# Tuning a minibinder against a DUF2867 protein

The target was a DUF2867 domain-containing protein from Pseudodesulfovibrio.

Target sequence: MTNDSTDDAFAEIVKAIGKIDYYHVKTVESPATLREFVTNCLAYMPGWMRFLYRVREYFVLMLGTRQDEIPRQLPMSPQDLSFTPGDPGSFFTVLAGKENLYWLGEAKDDMIAGCLGMVCEPTQHGTNRFHVVTTATYLRWTARIYFNVIRPFHHLVIHCMTRHALKQLPE

Starting minibinder: QSLIELLKEFMKAVKELYEEWKKAREEGEDPDPDDEDEYYSMVLGLETILIILAKAGNPDLAKLLADFLKELLAQ

Computed backbone of the complex, before any changes:
Amino acid sequence: MTNDSTDDAFAEIVKAIGKIDYYHVKTVESPATLREFVTNCLAYMPGWMRFLYRVREYFVLMLGTRQDEIPRQLPMSPQDLSFTPGDPGSFFTVLAGKENLYWLGEAKDDMIAGCLGMVCEPTQHGTNRFHVVTTATYLRWTARIYFNVIRPFHHLVIHCMTRHALKQLPE
Amino acid sequence: QSLIELLKEFMKAVKELYEEWKKAREEGEDPDPDDEDEYYSMVLGLETILIILAKAGNPDLAKLLADFLKELLAQ
């Protein structure tokens, strides 16, 4: 059973996104703060993820849609993370957030809007339960085909990203 | 970092994921519906990436990925 603050965070995330065509939640536990966890996740950009981004670029160009910026590795401290709507966070634009409760970012082009949300739920053992929310909103019919094809690799991304964030814990 | 190096890193990551799914199945765990969907669609996803690479002017990389897929599924 989640507490009222956690339920409110999920509700705010759903409200901020609006229409959701794909929704997935992965839950992990970490002693990290929300800022540390999100920053570590956003910093994760290994070569295999860059390959997937190159493939996406080819696909977007083949369909004639507008191409957003290529993901960059950003040296970012937890202090640099913004919770203010409209501010940047790596390749995401912040949609919403509240310190120590949740962070929500959007990466959008003409075909698909993808959102990454992180909800922090304190445990009884001095750690935090992080609910990693990923969504997709199909802006064109081709997005449904594209996302269903890349979905297993998206789950690979979330799996590896969260595992990486768990390894980057401060002493 | 060249595209072939990125592809090789990708194939390594895919193999690790496949082996995790295979191990879970061999241990007799009930399939998670999300895991089953991703396992089923992985081949289609790899074939789609192969086609994208070929059409973007990378037929040698597409062949490398095709050979990888054959080896992966022959296990």

All structures and binding changes described here were predicted by computer, and none was measured.

## Contacts along the binder's helices

The first round mutated isoleucine 52 to aspartate in the binder's second helix, where it had packed against the target's Val55, Tyr58 and Phe59. Predicted binding fell steeply relative to the incumbent, the best design so far and at this point the starting sequence. No reliable bound arrangement emerged, probably because a charged carboxylate is costly to bury among hydrophobic side chains. Ile52 stayed.

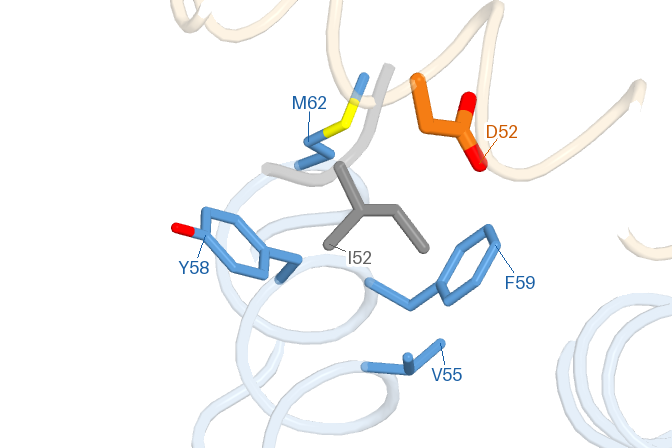
Isoleucine 52 (gray) to aspartate (orange), with the target's Val55, Tyr58, Phe59 and Met62 in blue. In every panel, a dashed line is a polar contact in that particular model; the text follows the consensus of the predictions, so the two can differ.

Round two changed leucine 17 to phenylalanine, at a first-helix position touching the target's Leu156. Set against the incumbent, the variant was essentially indistinguishable in modelled binding. The ring met the same Leu156 and found no further partner, so its extra bulk apparently added little. Leu17 was kept.

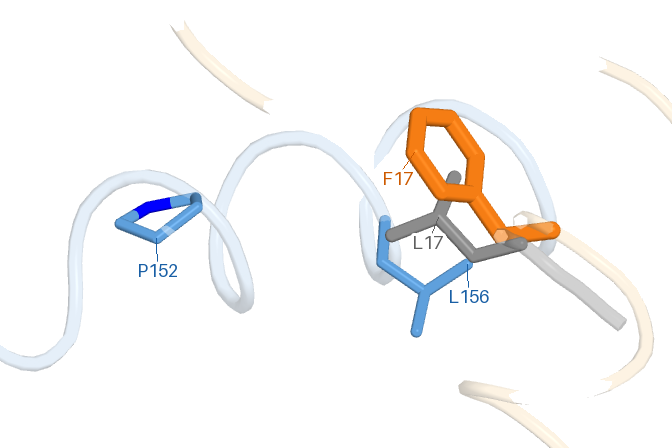
Leucine 17 to phenylalanine, beside the target's Pro152 and Leu156.

Round three took methionine 42 to glutamate in the second helix, where it had only grazed the target's Pro152 and Phe153. Once this mutation was made, the predicted interaction was weakened, and it was dropped. The complex could not be modelled with confidence, but a negative charge would plausibly be a poor neighbor for those nonpolar rings.

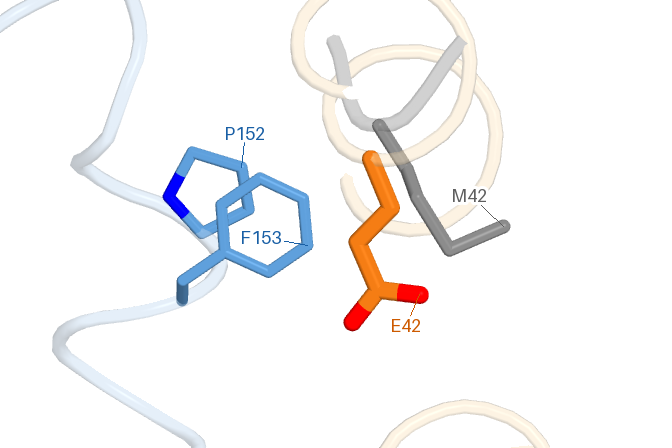
Methionine 42 to glutamate, near the target's Pro152 and Phe153.

## The first helix and the target's Phe51

In round four the mutation was phenylalanine 10 to methionine. This binder ring had nestled among the target's Trp48, Phe51, Leu52 and Phe153. The computed verdict was greatly reduced binding, with no dependable placement of the binder. Methionine is also hydrophobic, which suggested that this largely aromatic cluster needed the breadth and rigidity of a ring as well. Phe10 remained.

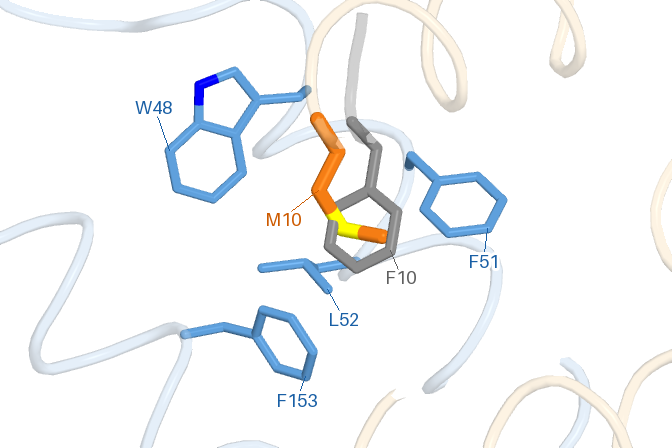
Phenylalanine 10 to methionine, among the target's Trp48, Phe51, Leu52 and Phe153.

Round five shortened leucine 7 to alanine, at a binder position resting on the target's Phe51. Predicted binding moved downward. Alanine still touched Phe51, but the binder's Leu53 lost contact with that ring. A lone methyl group probably filled too little space to support the surrounding packing, and the incumbent stood.

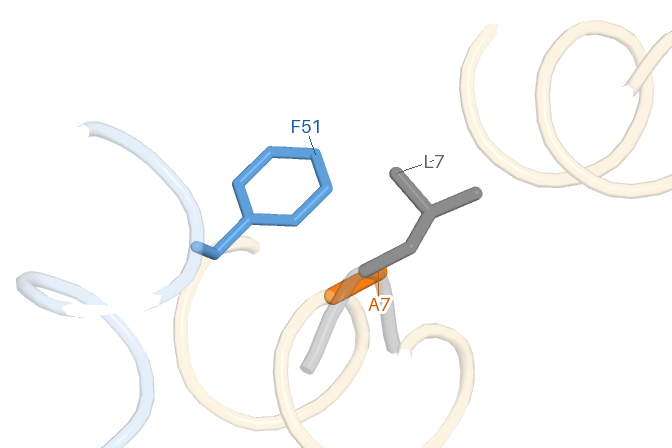
Leucine 7 to alanine, next to the target's Phe51.

Round six converted the binder's leucine 6 to valine. The leucine had lain against the target's Gly47, Arg50, Phe51 and Arg54. Compared with the incumbent, the variant was far inferior in modelled binding and was discarded. There was no trustworthy complex to inspect, but valine is shorter and branches close to the backbone, so it may have failed to reach across this patch.

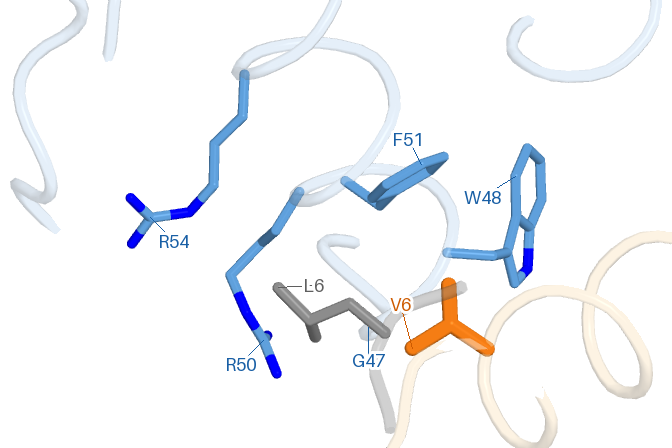
Leucine 6 to valine, with the target's Gly47, Trp48, Arg50, Phe51 and Arg54.

Round seven tried leucine 6 to glutamine, replacing the same neighbor of the target's Gly47, Arg50, Phe51 and Arg54. With this mutation the predicted interaction was strengthened, and the variant became the incumbent.

Gln6 packed against the target's Gly47, Arg50 and Phe51, though not Arg54. The binder's Glu9 gained a hydrogen bond to the backbone of the target's Trp48 while ceasing to pack on Gly47, and the binder's Leu3 drew away from the target's Tyr58. Unlike valine, glutamine preserves leucine's reach, and its polar tip plausibly suited a site flanked by arginines.

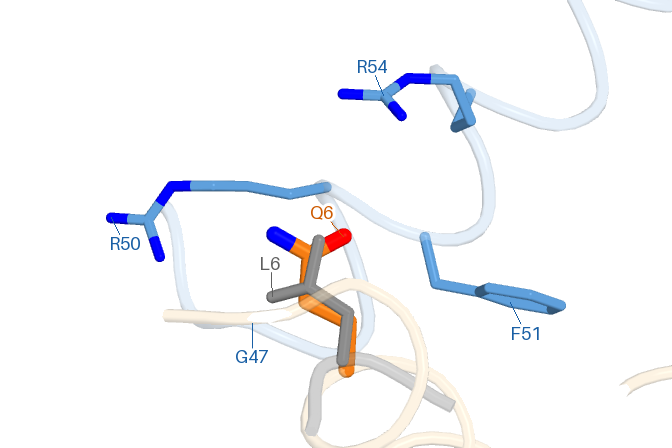
Leucine 6 to glutamine, with the target's Gly47, Arg50, Phe51 and Arg54.

## The central patch and its surroundings

Round eight lengthened aspartate 37 to glutamate, at a second-helix position with no consistent target contact. The verdict was essentially unchanged predicted binding. Glu37 found no lasting partner either, although the binder's adjacent Glu38 now packed against the target's Pro152. The same charge on a longer arm seemed to matter little here, and Asp37 was retained.

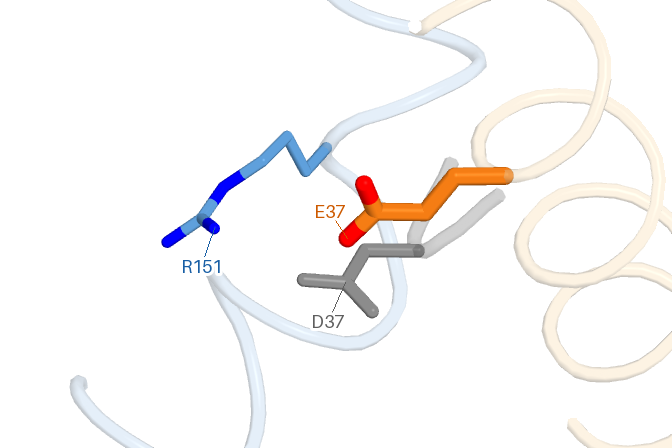
Aspartate 37 to glutamate, with the target's Arg151.

Round nine returned to the binder's contact with the target's Phe51, mutating leucine 7 to phenylalanine. Computed binding declined, so the leucine stayed. The new ring touched Phe51 and the binder's Glu9 again packed on the target's Gly47, but the binder's Ile49 lost its hold on Phe51. Both the smaller alanine and the larger phenylalanine had thus separated a second-helix residue from that ring, suggesting that leucine's size suited the shared packing.

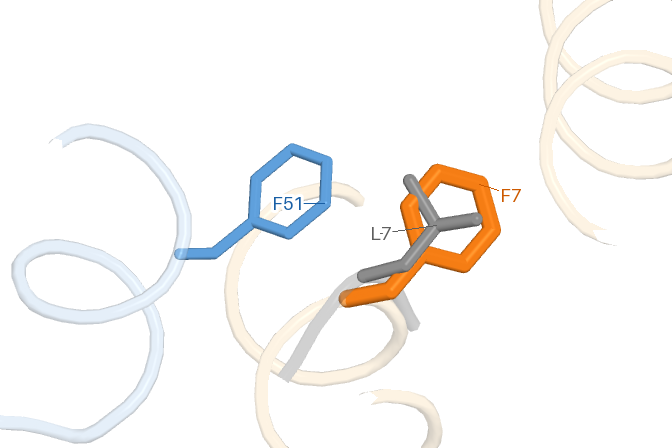
Leucine 7 to phenylalanine, next to the target's Phe51.

Round ten enlarged alanine 13 to valine in the first helix. In the incumbent, the alanine touched the target's Trp48 and Leu156. The variant proved superior in predicted binding and took over as incumbent, now carrying Gln6 and Val13. Valine kept the same partners, while a hydrogen bond between the binder's Asn58 and the target's Tyr58 disappeared. The likely benefit was that the added methyl groups filled the space between Trp48 and Leu156 more snugly.

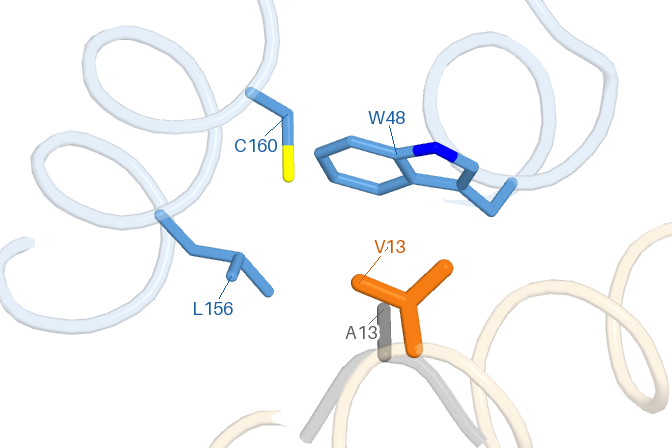
Alanine 13 to valine, near the target's Trp48, Leu156 and Cys160.

Round eleven changed the binder's methionine 42 to tyrosine. By now the methionine packed against the target's Pro152 and Phe153. After the mutation, the modelled interaction remained about as strong as the incumbent's, and Met42 was kept.

Tyrosine maintained that packing and formed a hydrogen bond to the backbone of Pro152. Elsewhere the binder's Leu3 reached the target's Tyr58, while the binder's Ile52 left the target's Met62. Taken with the glutamate result, this suggested a site that accepted large uncharged side chains. A new hydrogen bond need not help, since its partners must first give up bonds to water.

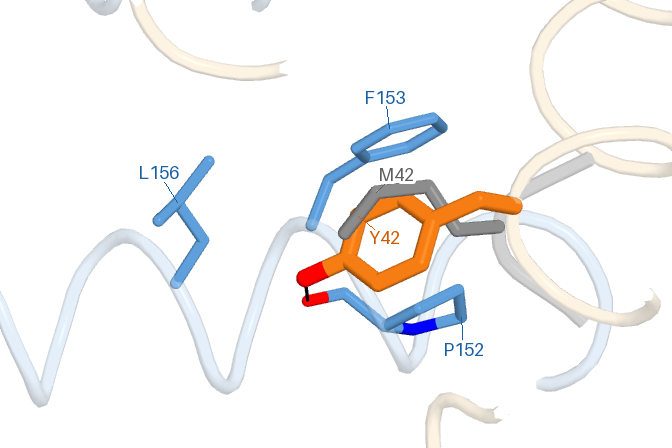
Methionine 42 to tyrosine, near the target's Pro152, Phe153 and Leu156.

## Along the target helix bearing Tyr58

Round twelve mutated asparagine 58 to valine, in a binder loop that only brushed the target's Tyr58. The computed verdict was no appreciable change in binding, and the mutation was left behind. Valine's contact was just as faint, and the binder's Leu3 lost touch with the target's Phe51. The loop probably sat too far out for added hydrophobicity to count.

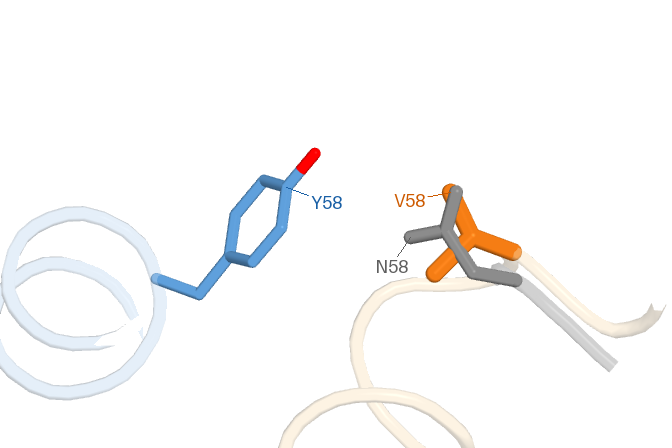
Asparagine 58 to valine, beside the target's Tyr58.

Round thirteen took leucine 3 to phenylalanine near the start of the first helix, where the leucine packed against the target's Phe51 and Arg54. Predicted binding rose, and Phe3 joined Gln6 and Val13 in a new incumbent.

The ring kept those partners and extended to the target's Tyr58, which leucine had reached in only some designs. Meanwhile the binder's Leu53 ceased packing on Tyr58, and its Lys55 on the target's Met62. A broad aromatic face spanning the target's rings and the arginine side chain probably outweighed those losses.

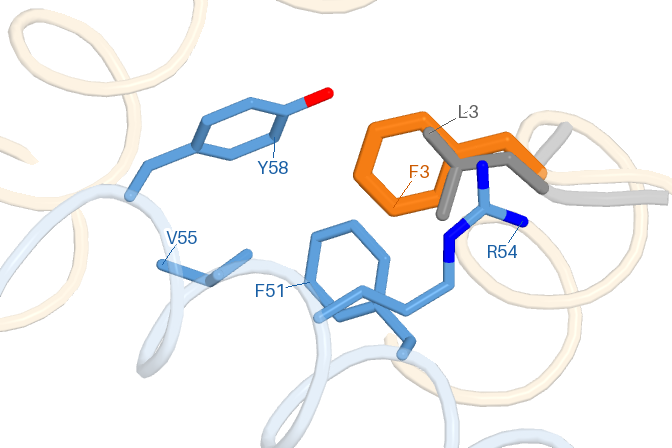
Leucine 3 to phenylalanine, with the target's Phe51, Arg54, Val55 and Tyr58.

Round fourteen exchanged lysine 55 for arginine in the second helix, where the lysine now made only glancing contact with the target's Met62. Against the incumbent, the variant's modelled binding was much the same. Arginine likewise just skimmed Met62, a residue that offered no opposite charge to pair with. Lys55 stayed.

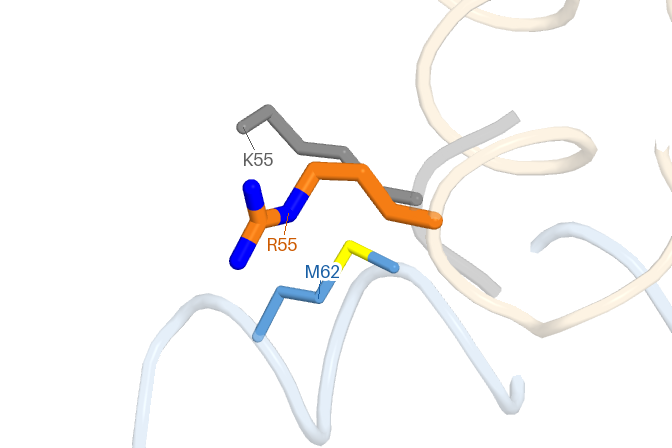
Lysine 55 to arginine, near the target's Met62.

Round fifteen changed isoleucine 49 to methionine, at a second-helix position lodged against the target's Phe51, Val55 and Phe153. With the mutation in place, the predicted interaction was roughly preserved. Methionine met the same residues, though the binder's Leu53 slipped off Phe51. A flexible hydrophobic chain apparently served about as well as a branched one, and the incumbent kept Ile49.

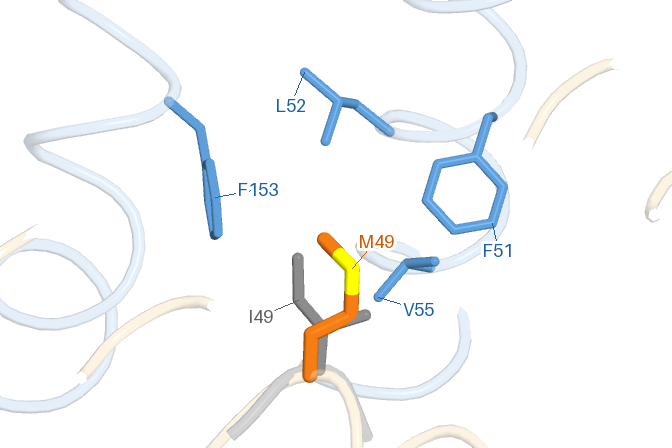
Isoleucine 49 to methionine, among the target's Phe51, Leu52, Val55 and Phe153.

Round sixteen mutated the binder's leucine 53 to methionine. In the incumbent, this leucine rested on the target's Phe51. The verdict was reduced predicted binding, and the mutation was rejected. Methionine left Phe51 for the target's Val55 and Tyr58, and the binder's Phe3 lost its contact with Tyr58. The longer chain may have competed with Phe3 for that ring.

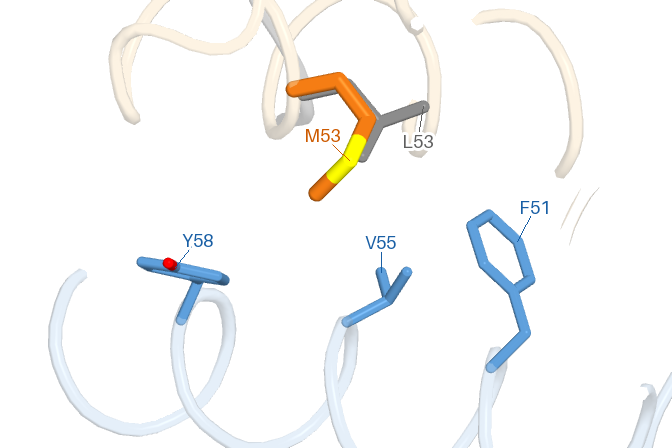
Leucine 53 to methionine, with the target's Phe51, Val55 and Tyr58.

## The resulting interface

The best design overall came from round thirteen and combined leucine 3 to phenylalanine, leucine 6 to glutamine and alanine 13 to valine, all in the first helix. Its predicted binding was far better than that of the starting design, and its interface was modelled with confidence. In that model, Gln6 also formed a hydrogen bond to the target's Arg54.

Final minibinder: QSFIEQLKEFMKVVKELYEEWKKAREEGEDPDPDDEDEYYSMVLGLETILIILAKAGNPDLAKLLADFLKELLAQ

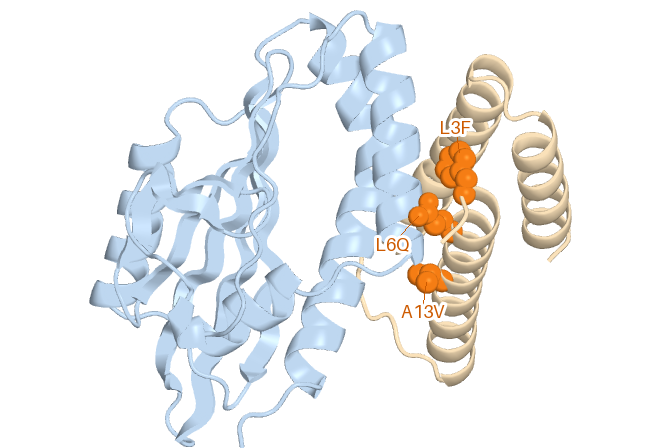
The whole final complex, with the target in pale blue, the binder in pale orange and the side chains that differ from the start as orange spheres.

The predictions favored close hydrophobic packing around the target's Trp48, Phe51, Val55 and Phe153. On the binder, that meant an aromatic ring at position 10, leucines at 7 and 53, isoleucine or methionine at 49, and the nonpolar isoleucine at 52. More bulk was favored where it appeared to fill a gap or extend a contact, as with Val13 and Phe3. Position 6, beside the target's arginines, did best with the reach and polar tip of glutamine.

Polar contacts bordered this core, including binder Glu9 with the backbone of target Gly47 and Trp48, and binder Glu20 with target Arg163, though neither binder position was varied. The substitutions tried at binder positions 17, 37, 55 and 58 made little predicted difference. The predictions argued against negative charge at 42 or 52, methionine at 10 or 53, valine at 6, and a much smaller or larger side chain at 7, where a change appeared to disturb the neighboring packing on the target's Phe51.